Side-chain swaps in a nanobody against a bacterial GGDEF domain-containing protein

The target was a bacterial GGDEF domain-containing protein: MAGVHFGFDNFKQLLELNIGISERLDESRSESFTLLYCDFSTVSQEVIKSSLESVLRTSDSIVNSESDYFFVLPYTDKYGAEIVKNMFRDFFARELDSYMVSYPKDGEKPRQLLEELRDTVSTTYQNDLRCLDKFIQYR

The starting nanobody, numbered sequentially like the target, was: QVQLQESGGGLVQAGGSLRLSCAASGNISSIRSMGWYRQAPGKEREFVAGIARTYTYYADSVKGRFTISRDNAKNTVYLQMNSLKPEDTAVYYCAAYDQENYKRYWGQGTQVTVSS

Modelled complex:
């Protein structure tokens, strides 16, 4: 069973939900959940679907914009998220452009988490993650 | 809480075959995938083959020569290694992925030596 796939436009609300759950359930962790980004642009949709079923828990959340995939991993620190990333790497037999941010250590609001993610991915890889601009740009 | 026991390693001539086995025991209810890694002297541990439910996947260097399979009744994973080459010489490690806890468990390793 793969994680739950949400529409990309609901990404901010999904993060707000996970923050609310974390605040209600466990207030002592510096990494209460982790948001993992992976670039799946070199992988076919059929292989992607198989990988999600093989790697993710039913409590995990998935959003994507084209080949940019984002996983919200509840009750998972960056060490756990690294294992998830390495499972995808092994499944696809290739290295993946990836980055992870954790609530609350890397930001306490969705905008802060997504800004850190976009900024780091754009400076590290040839991918500006413009799909995230709608959640970061403020009036 | 997961124990992995490898067997089947040994010395073999180039072009030969070996079959590795890895039996899993302990709290294995959340183990959904298993696999094999190898480490040659002075090199980092590298992925060889994995099996998740019914999907199998391989490193490019072993595709067509190695086959991974699983016997769920015995909680055992096998690696059939054919057409072995000296560069396949390594310690082979069984790994199990605990999907619920995002943890990976390792066996003790079994030596495979391929002589020319």
């Amino acid at each position: 069973m793969a994680g739950v796939h949400f529409g990309f436009d609901n990404f901010k609300q999904l993060l707000e939900l996970n923050i609310g759950i974390s605040e209600r359930l466990d207030e002592s962790r510096s990494e209460s959940f982790t948001l993992l980004y992976c670039d799946f642009s070199t992988v076919s949709q059929e292989v992607i679907k198989s990988s999600l079923e093989s790697v993710l828990r039913t409590s995990d959340s998935i959003v994507n914009s084209e080949s940019d995939y984002f996983f919200v991993l509840p009750y998972t620190d960056k060490y756990g998220a690294e294992i998830v990333k390495n499972m995808f790497r092994d499944f696809f037999a290739r290295e993946l452009d990836s980055y992870m941010v954790s609530y609350p250590k890397d930001g306490e609001k969705p905008r802060q988490l997504l800004e850190e993610l976009r900024d780091t991915v754009s400076t590290t890889y040839q991918n500006d993650l413009r799909c995230l601009d709608k959640f970061i740009q403020y009036r | 809480q997961v124990q992995l026991q490898e067997s089947g390693g040994g010395l073999v001539q180039a072009g030969g075959s070996l079959r590795l086995s890895c039996a899993a025991s302990g709290n294995i209810s959340s183990i959904r995938s298993m696999g094999w890694y190898r480490q040659a002297p002075g090199k980092e541990r590298e992925f060889v083959a994995g099996i998740a439910r019914t999907y199998t996947y391989y490193a490019d260097s072993v595709k067509g020569r190695f086959t991974i399979s699983r016997d769920n009744a015995k909680n055992t994973v096998y690696l059939q290694m054919n057409s072995l080459k000296p560069e396949d010489t390594a310690v082979y490690y069984c790994a199990a992925y605990d999907q619920e806890n995002y943890k990976r468990y390792w066996g003790q390793g079994t030596q495979v030596t391929v002589s020319s």

Every structure and every effect on binding described here was predicted by computation, not measured.

When Ser33Leu was introduced into CDR1 of the starting nanobody, the predicted verdict for binding was improvement. Serine had only grazed the target's Met87, whereas leucine rested against Ser54, Met87 and Phe91, probably filling empty space between these helical residues. Nearby, the binder's Gln99 traded a hydrogen bond to the target's Val55 backbone for one to that of Glu53. This design became the reference.

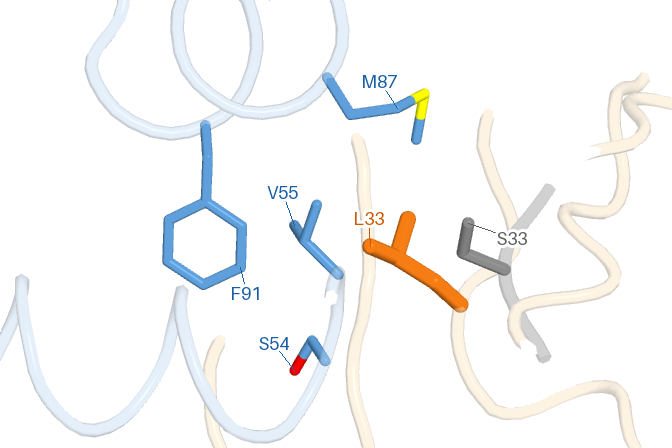
Ser33Leu beside the target's Ser54, Met87 and Phe91, with the old side chain gray, the new one orange and target residues blue. Only one of the repeated predictions is pictured each time, with dashes for its possible hydrogen bonds; the text goes by what most predictions agree on, which may be fewer bonds.

The Tyr55His variant, altered in CDR2, was predicted to bind about as tightly as the reference. Histidine kept tyrosine's contact with the target's Phe91 but lost Val47, while the binder's Ala52 also met Phe91. A smaller ring apparently sufficed, but the reference kept tyrosine.

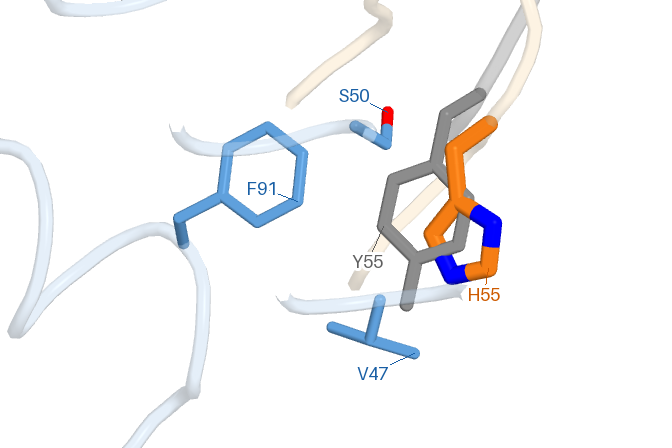
Tyr55His with the target's Val47, Ser50 and Phe91.

According to the model, Leu33Asn probably left recognition of the target intact. Asparagine retained the target's Met87 but gave up Ser54 and Phe91. It is polar yet close to leucine in size, which suggested that fit mattered more here than hydrophobicity. Leucine stayed.

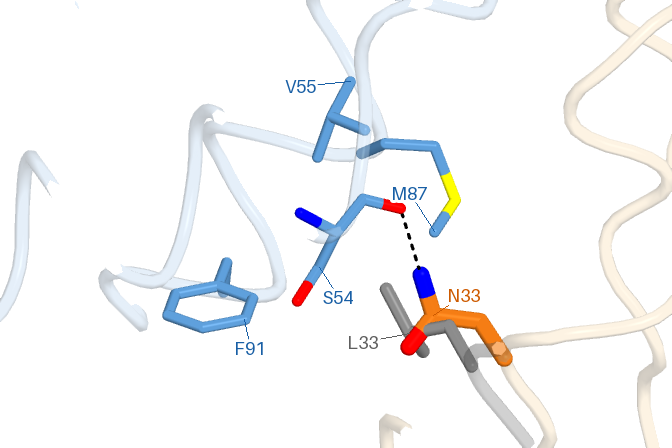
Leu33Asn with the target's Ser54, Met87 and Phe91.

With Tyr102His in CDR3, the computed verdict was essentially no change. Tyrosine had hydrogen-bonded to the target's loop residues Arg57 and Asp60 and lain against Arg57, Thr76, Gly80 and Val84. Histidine lost Thr76 and Gly80 but preserved the rest, so a polar ring seemed to supply what mattered. The swap was not adopted.

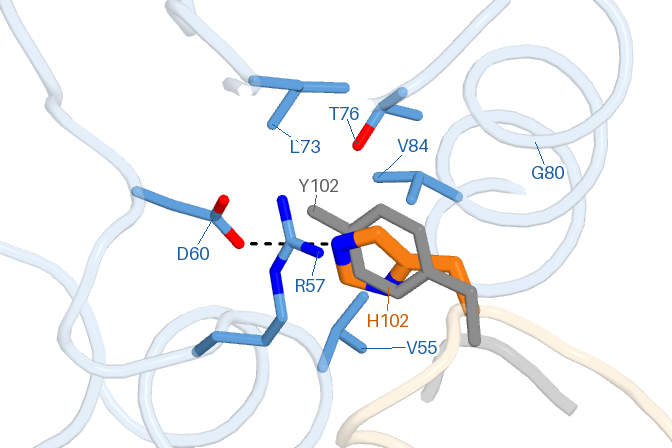
Tyr102His among the target's Arg57, Asp60, Thr76, Gly80 and Val84.

The complex with the CDR2 variant Tyr57Lys was predicted to be weaker than the reference complex. Tyrosine had leaned on the target's Asp90 and Phe91. Lysine instead reached Phe92 and Ala93, bringing its positive charge near the target's Arg94. Repulsion and the missing ring were both plausible causes, and the swap was rejected.

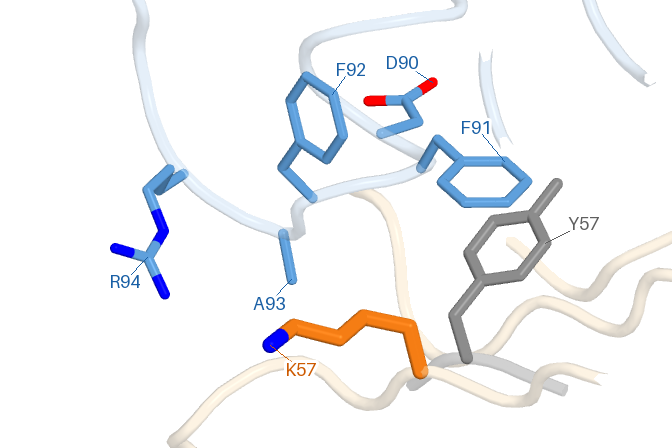
Tyr57Lys with the target's residues Asp90 through Arg94.

In the model, Tyr57His probably enhanced recognition. Histidine kept the target's Phe91 and released Asp90, while the binder's Leu33 lost touch with the target's Ser54. These losses did not explain the gain, although a compact, largely uncharged ring may have sat more easily beside Phe91. The reference became Ser33Leu+Tyr57His.

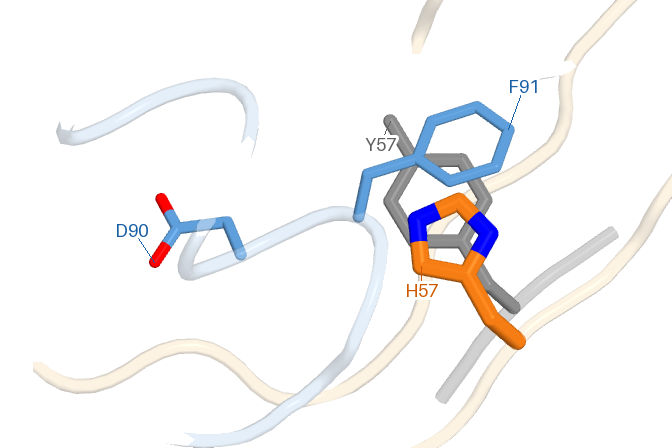
Tyr57His beside the target's Asp90 and Phe91.

For Tyr102Ala, the predicted verdict was severe impairment. Alanine merely brushed the target's Ile83 and Val84 and could not replace the hydrogen bonds to Arg57 and Asp60. The binder's Glu100 also lost its bond to the target's Thr58 backbone. Since histidine had been tolerated, the site appeared to need a ring able to hydrogen-bond. Tyrosine was retained.

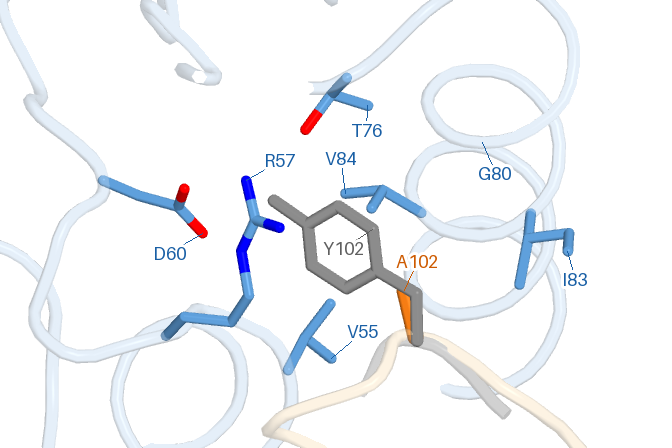
Tyr102Ala with the target's Arg57, Asp60, Ile83 and Val84.

The Tyr58Pro variant, changed in CDR2, was expected to bind less tightly than the reference and was set aside. Both residues made only glancing contact with the target's Ala93, so the contacts offered no explanation. Proline restricts the backbone and removes its amide hydrogen, which may have disturbed the nanobody's own structure.

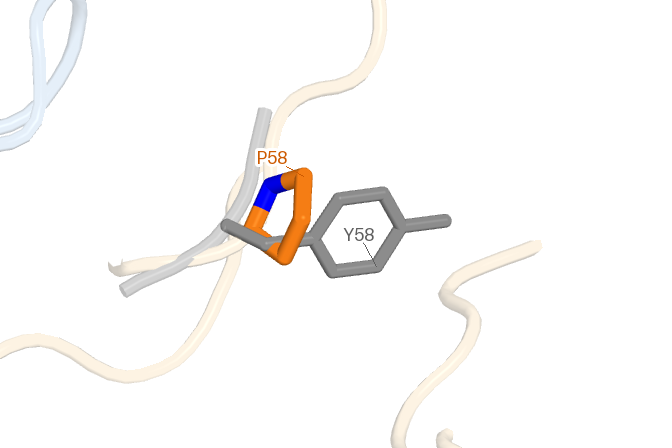
Tyr58Pro, with no target residue close enough to be drawn.

By the model's account, Tyr55Trp probably impaired recognition. Tyrosine in the current reference touched the target's Val47, Ser50 and Phe91, and tryptophan lost Ser50. Histidine had shed a contact here without penalty, so the bulk of the double ring seemed the likelier cause. The reference stood.

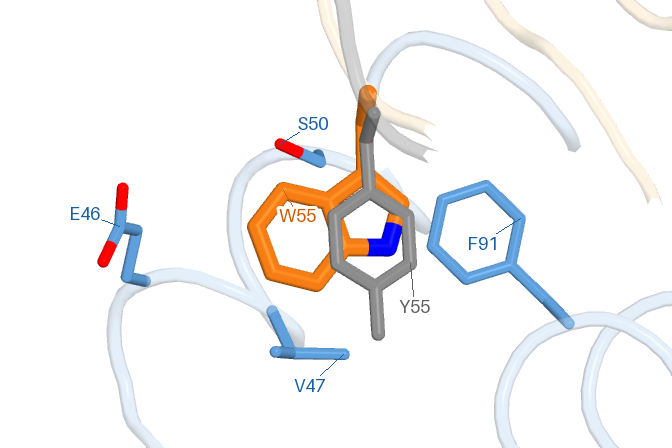
Tyr55Trp with the target's Val47, Ser50 and Phe91.

When Leu33Phe was introduced, the computed verdict was a large impairment. Phenylalanine kept the target's Phe91 but lost Met87, which both leucine and asparagine had contacted. The binder's His57 also moved from the target's Phe91 to Phe92. The ring was probably too large for a space suited to medium side chains, and leucine remained.

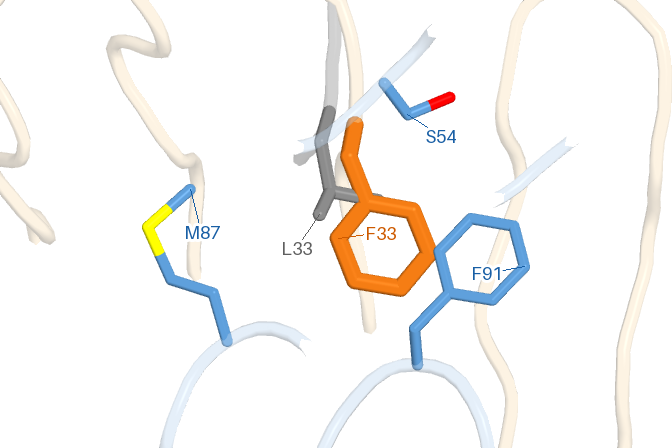
Leu33Phe with the target's Ser54, Met87 and Phe91.

The CDR2 variant Ala52Ile was predicted to bind far less tightly than the reference. Isoleucine added the target's Ser54 to alanine's contact with Phe91, but the binder's Glu100 lost its hold on the target's Arg57 and Thr58 backbone. The branched side chain may have wedged the surfaces apart, showing how an added contact can cost more than it brings. Alanine was kept.

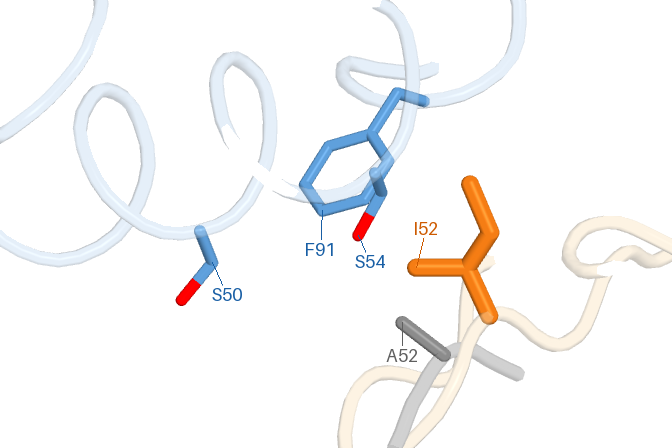
Ala52Ile with the target's Ser50, Ser54 and Phe91.

The model indicated that Arg104Gln, in CDR3, probably enhanced recognition. Arginine had formed a salt bridge with the target's Asp90 but also lay near the positively charged Arg89. Neutral glutamine gave up both interactions and settled against Met87. Relief from repulsion, together with this packing, may have outweighed the salt bridge. The reference became Ser33Leu+Tyr57His+Arg104Gln.

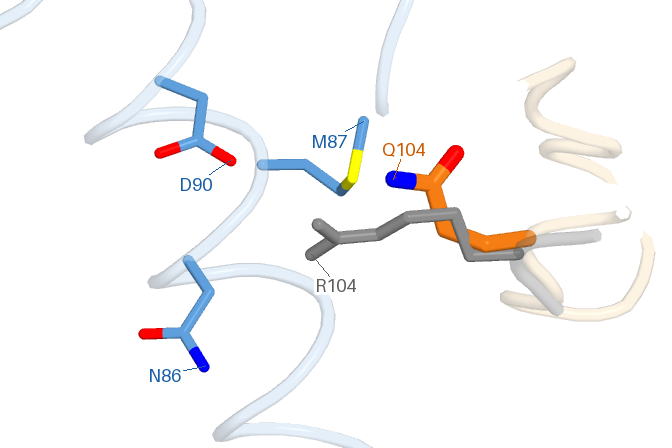
Arg104Gln with the target's Asn86, Met87 and Asp90.

With Tyr97Ile in CDR3, the predicted verdict was a marked impairment. Tyrosine had lain against the target's Val55 and Met87 and hydrogen-bonded to the Val55 backbone. Isoleucine touched Ile83 and Met87 but could not make that bond. The nanobody shifted, and its Leu33 and Ala52 left the target's Phe91. Tyrosine, which apparently fixed the binder's position, was retained.

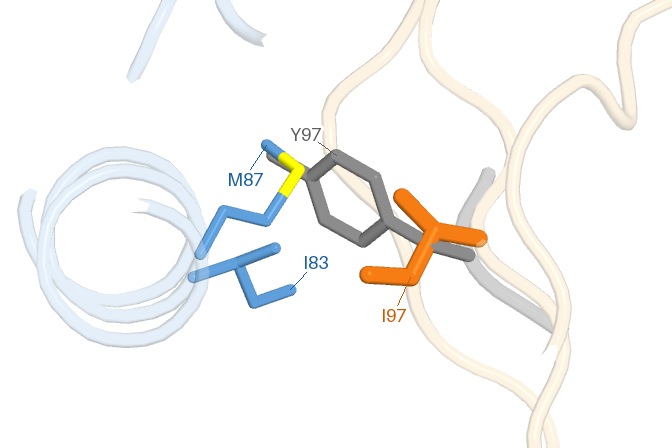
Tyr97Ile with the target's Ile83 and Met87, the old binder laid onto the new pose.

The His57Arg variant was computed to bind less tightly than the reference. Arginine kept the target's Phe91 and added a hydrogen bond to the Phe92 backbone, but it approached Arg94, as lysine had. The binder's Glu100 also lost contacts with the target's Thr58. The shared result pointed to charge repulsion, and histidine stayed.

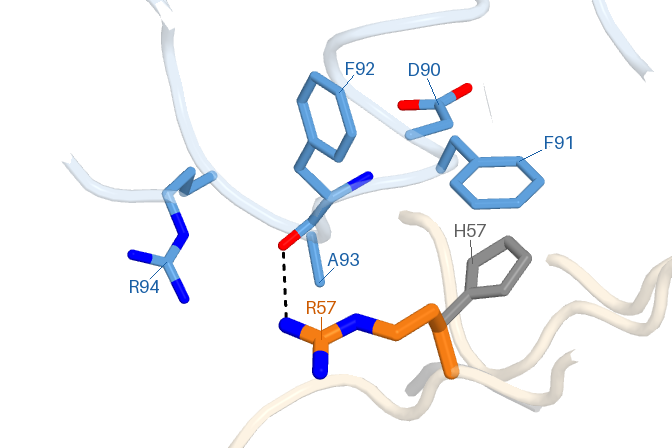
His57Arg with the target's Phe91, Phe92 and Arg94.

In the model, the CDR3 swap Gln99Pro probably left recognition about the same. Glutamine had touched the target's Ser54 and hydrogen-bonded to the backbone of Glu53 and Leu56. Proline instead rested on Val55, while the binder's Arg32 picked up the target's Ser54. The new packing may have offset the lost bonds, but the reference kept glutamine.

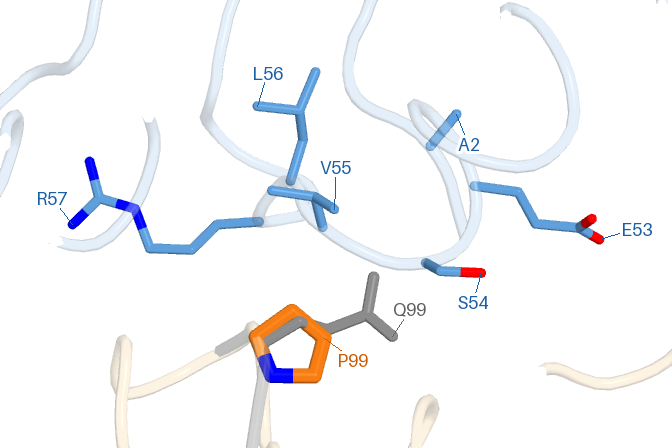
Gln99Pro with the target's Glu53, Ser54, Val55 and Leu56.

For Tyr97Glu, the predicted verdict was severe impairment, and the swap was rejected. The variant could not be placed reliably on the target, so its contacts were unknown. Losing the tyrosine had already been costly with isoleucine, and a negative charge would probably have been poorly suited to the target's nonpolar Val55 and Met87.

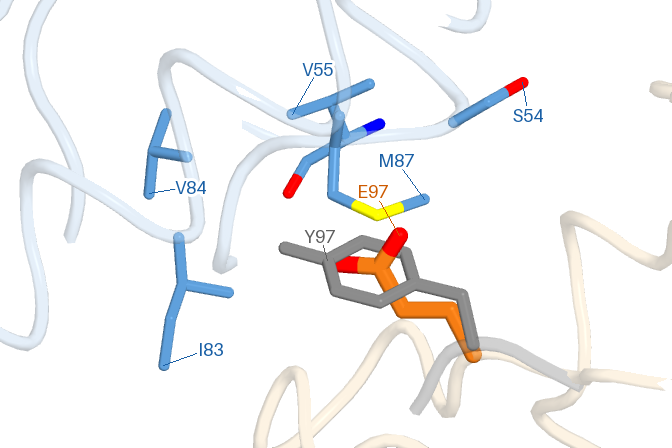
Tyr97Glu with the target's Val55, Ile83 and Met87, the variant laid onto the earlier design's pose.

The best design overall was Ser33Leu+Tyr57His+Arg104Gln, which had a confidently modelled interface and was predicted to bind far better than the starting nanobody. Its sequence was: QVQLQESGGGLVQAGGSLRLSCAASGNISSIRLMGWYRQAPGKEREFVAGIARTYTHYADSVKGRFTISRDNAKNTVYLQMNSLKPEDTAVYYCAAYDQENYKQYWGQGTQVTVSS

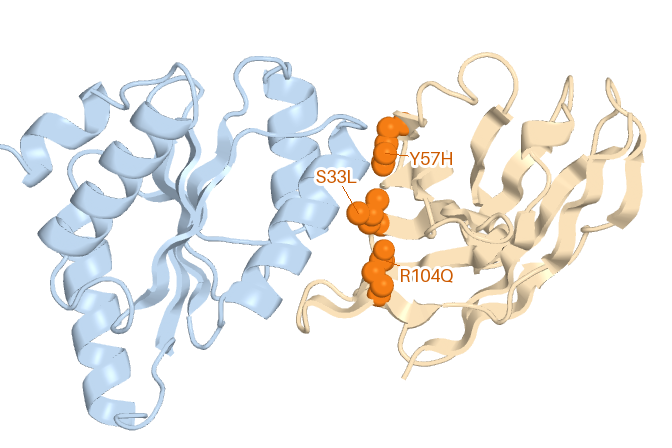
The whole final complex, with the target pale blue, the binder pale orange and the side chains that differ from the start as orange spheres.

The predictions favored a binder that covered the target's helical Val55, Met87 and Phe91 while hydrogen-bonding to the loop bearing Arg57, Thr58 and Asp60. The binder's Tyr97 and a polar ring at position 102, either tyrosine or histidine, appeared to anchor this arrangement. Its Glu100 contacted the target's Arg57 and Thr58, and its framework residues Tyr37 and Phe47 met the target's Asp90, although these binder positions were never varied.

Around the target's Phe91, the predictions favored modest size: leucine or asparagine at binder position 33, alanine at 52, tyrosine or histidine at 55, and histidine at 57. Neutral glutamine was preferred to arginine at 104, and position 99 accepted glutamine or proline. They disfavored extra bulk at binder positions 33, 52 and 55, proline at 58, removal of the rings at 97 and 102, and positive charge near the target's Arg89 and Arg94.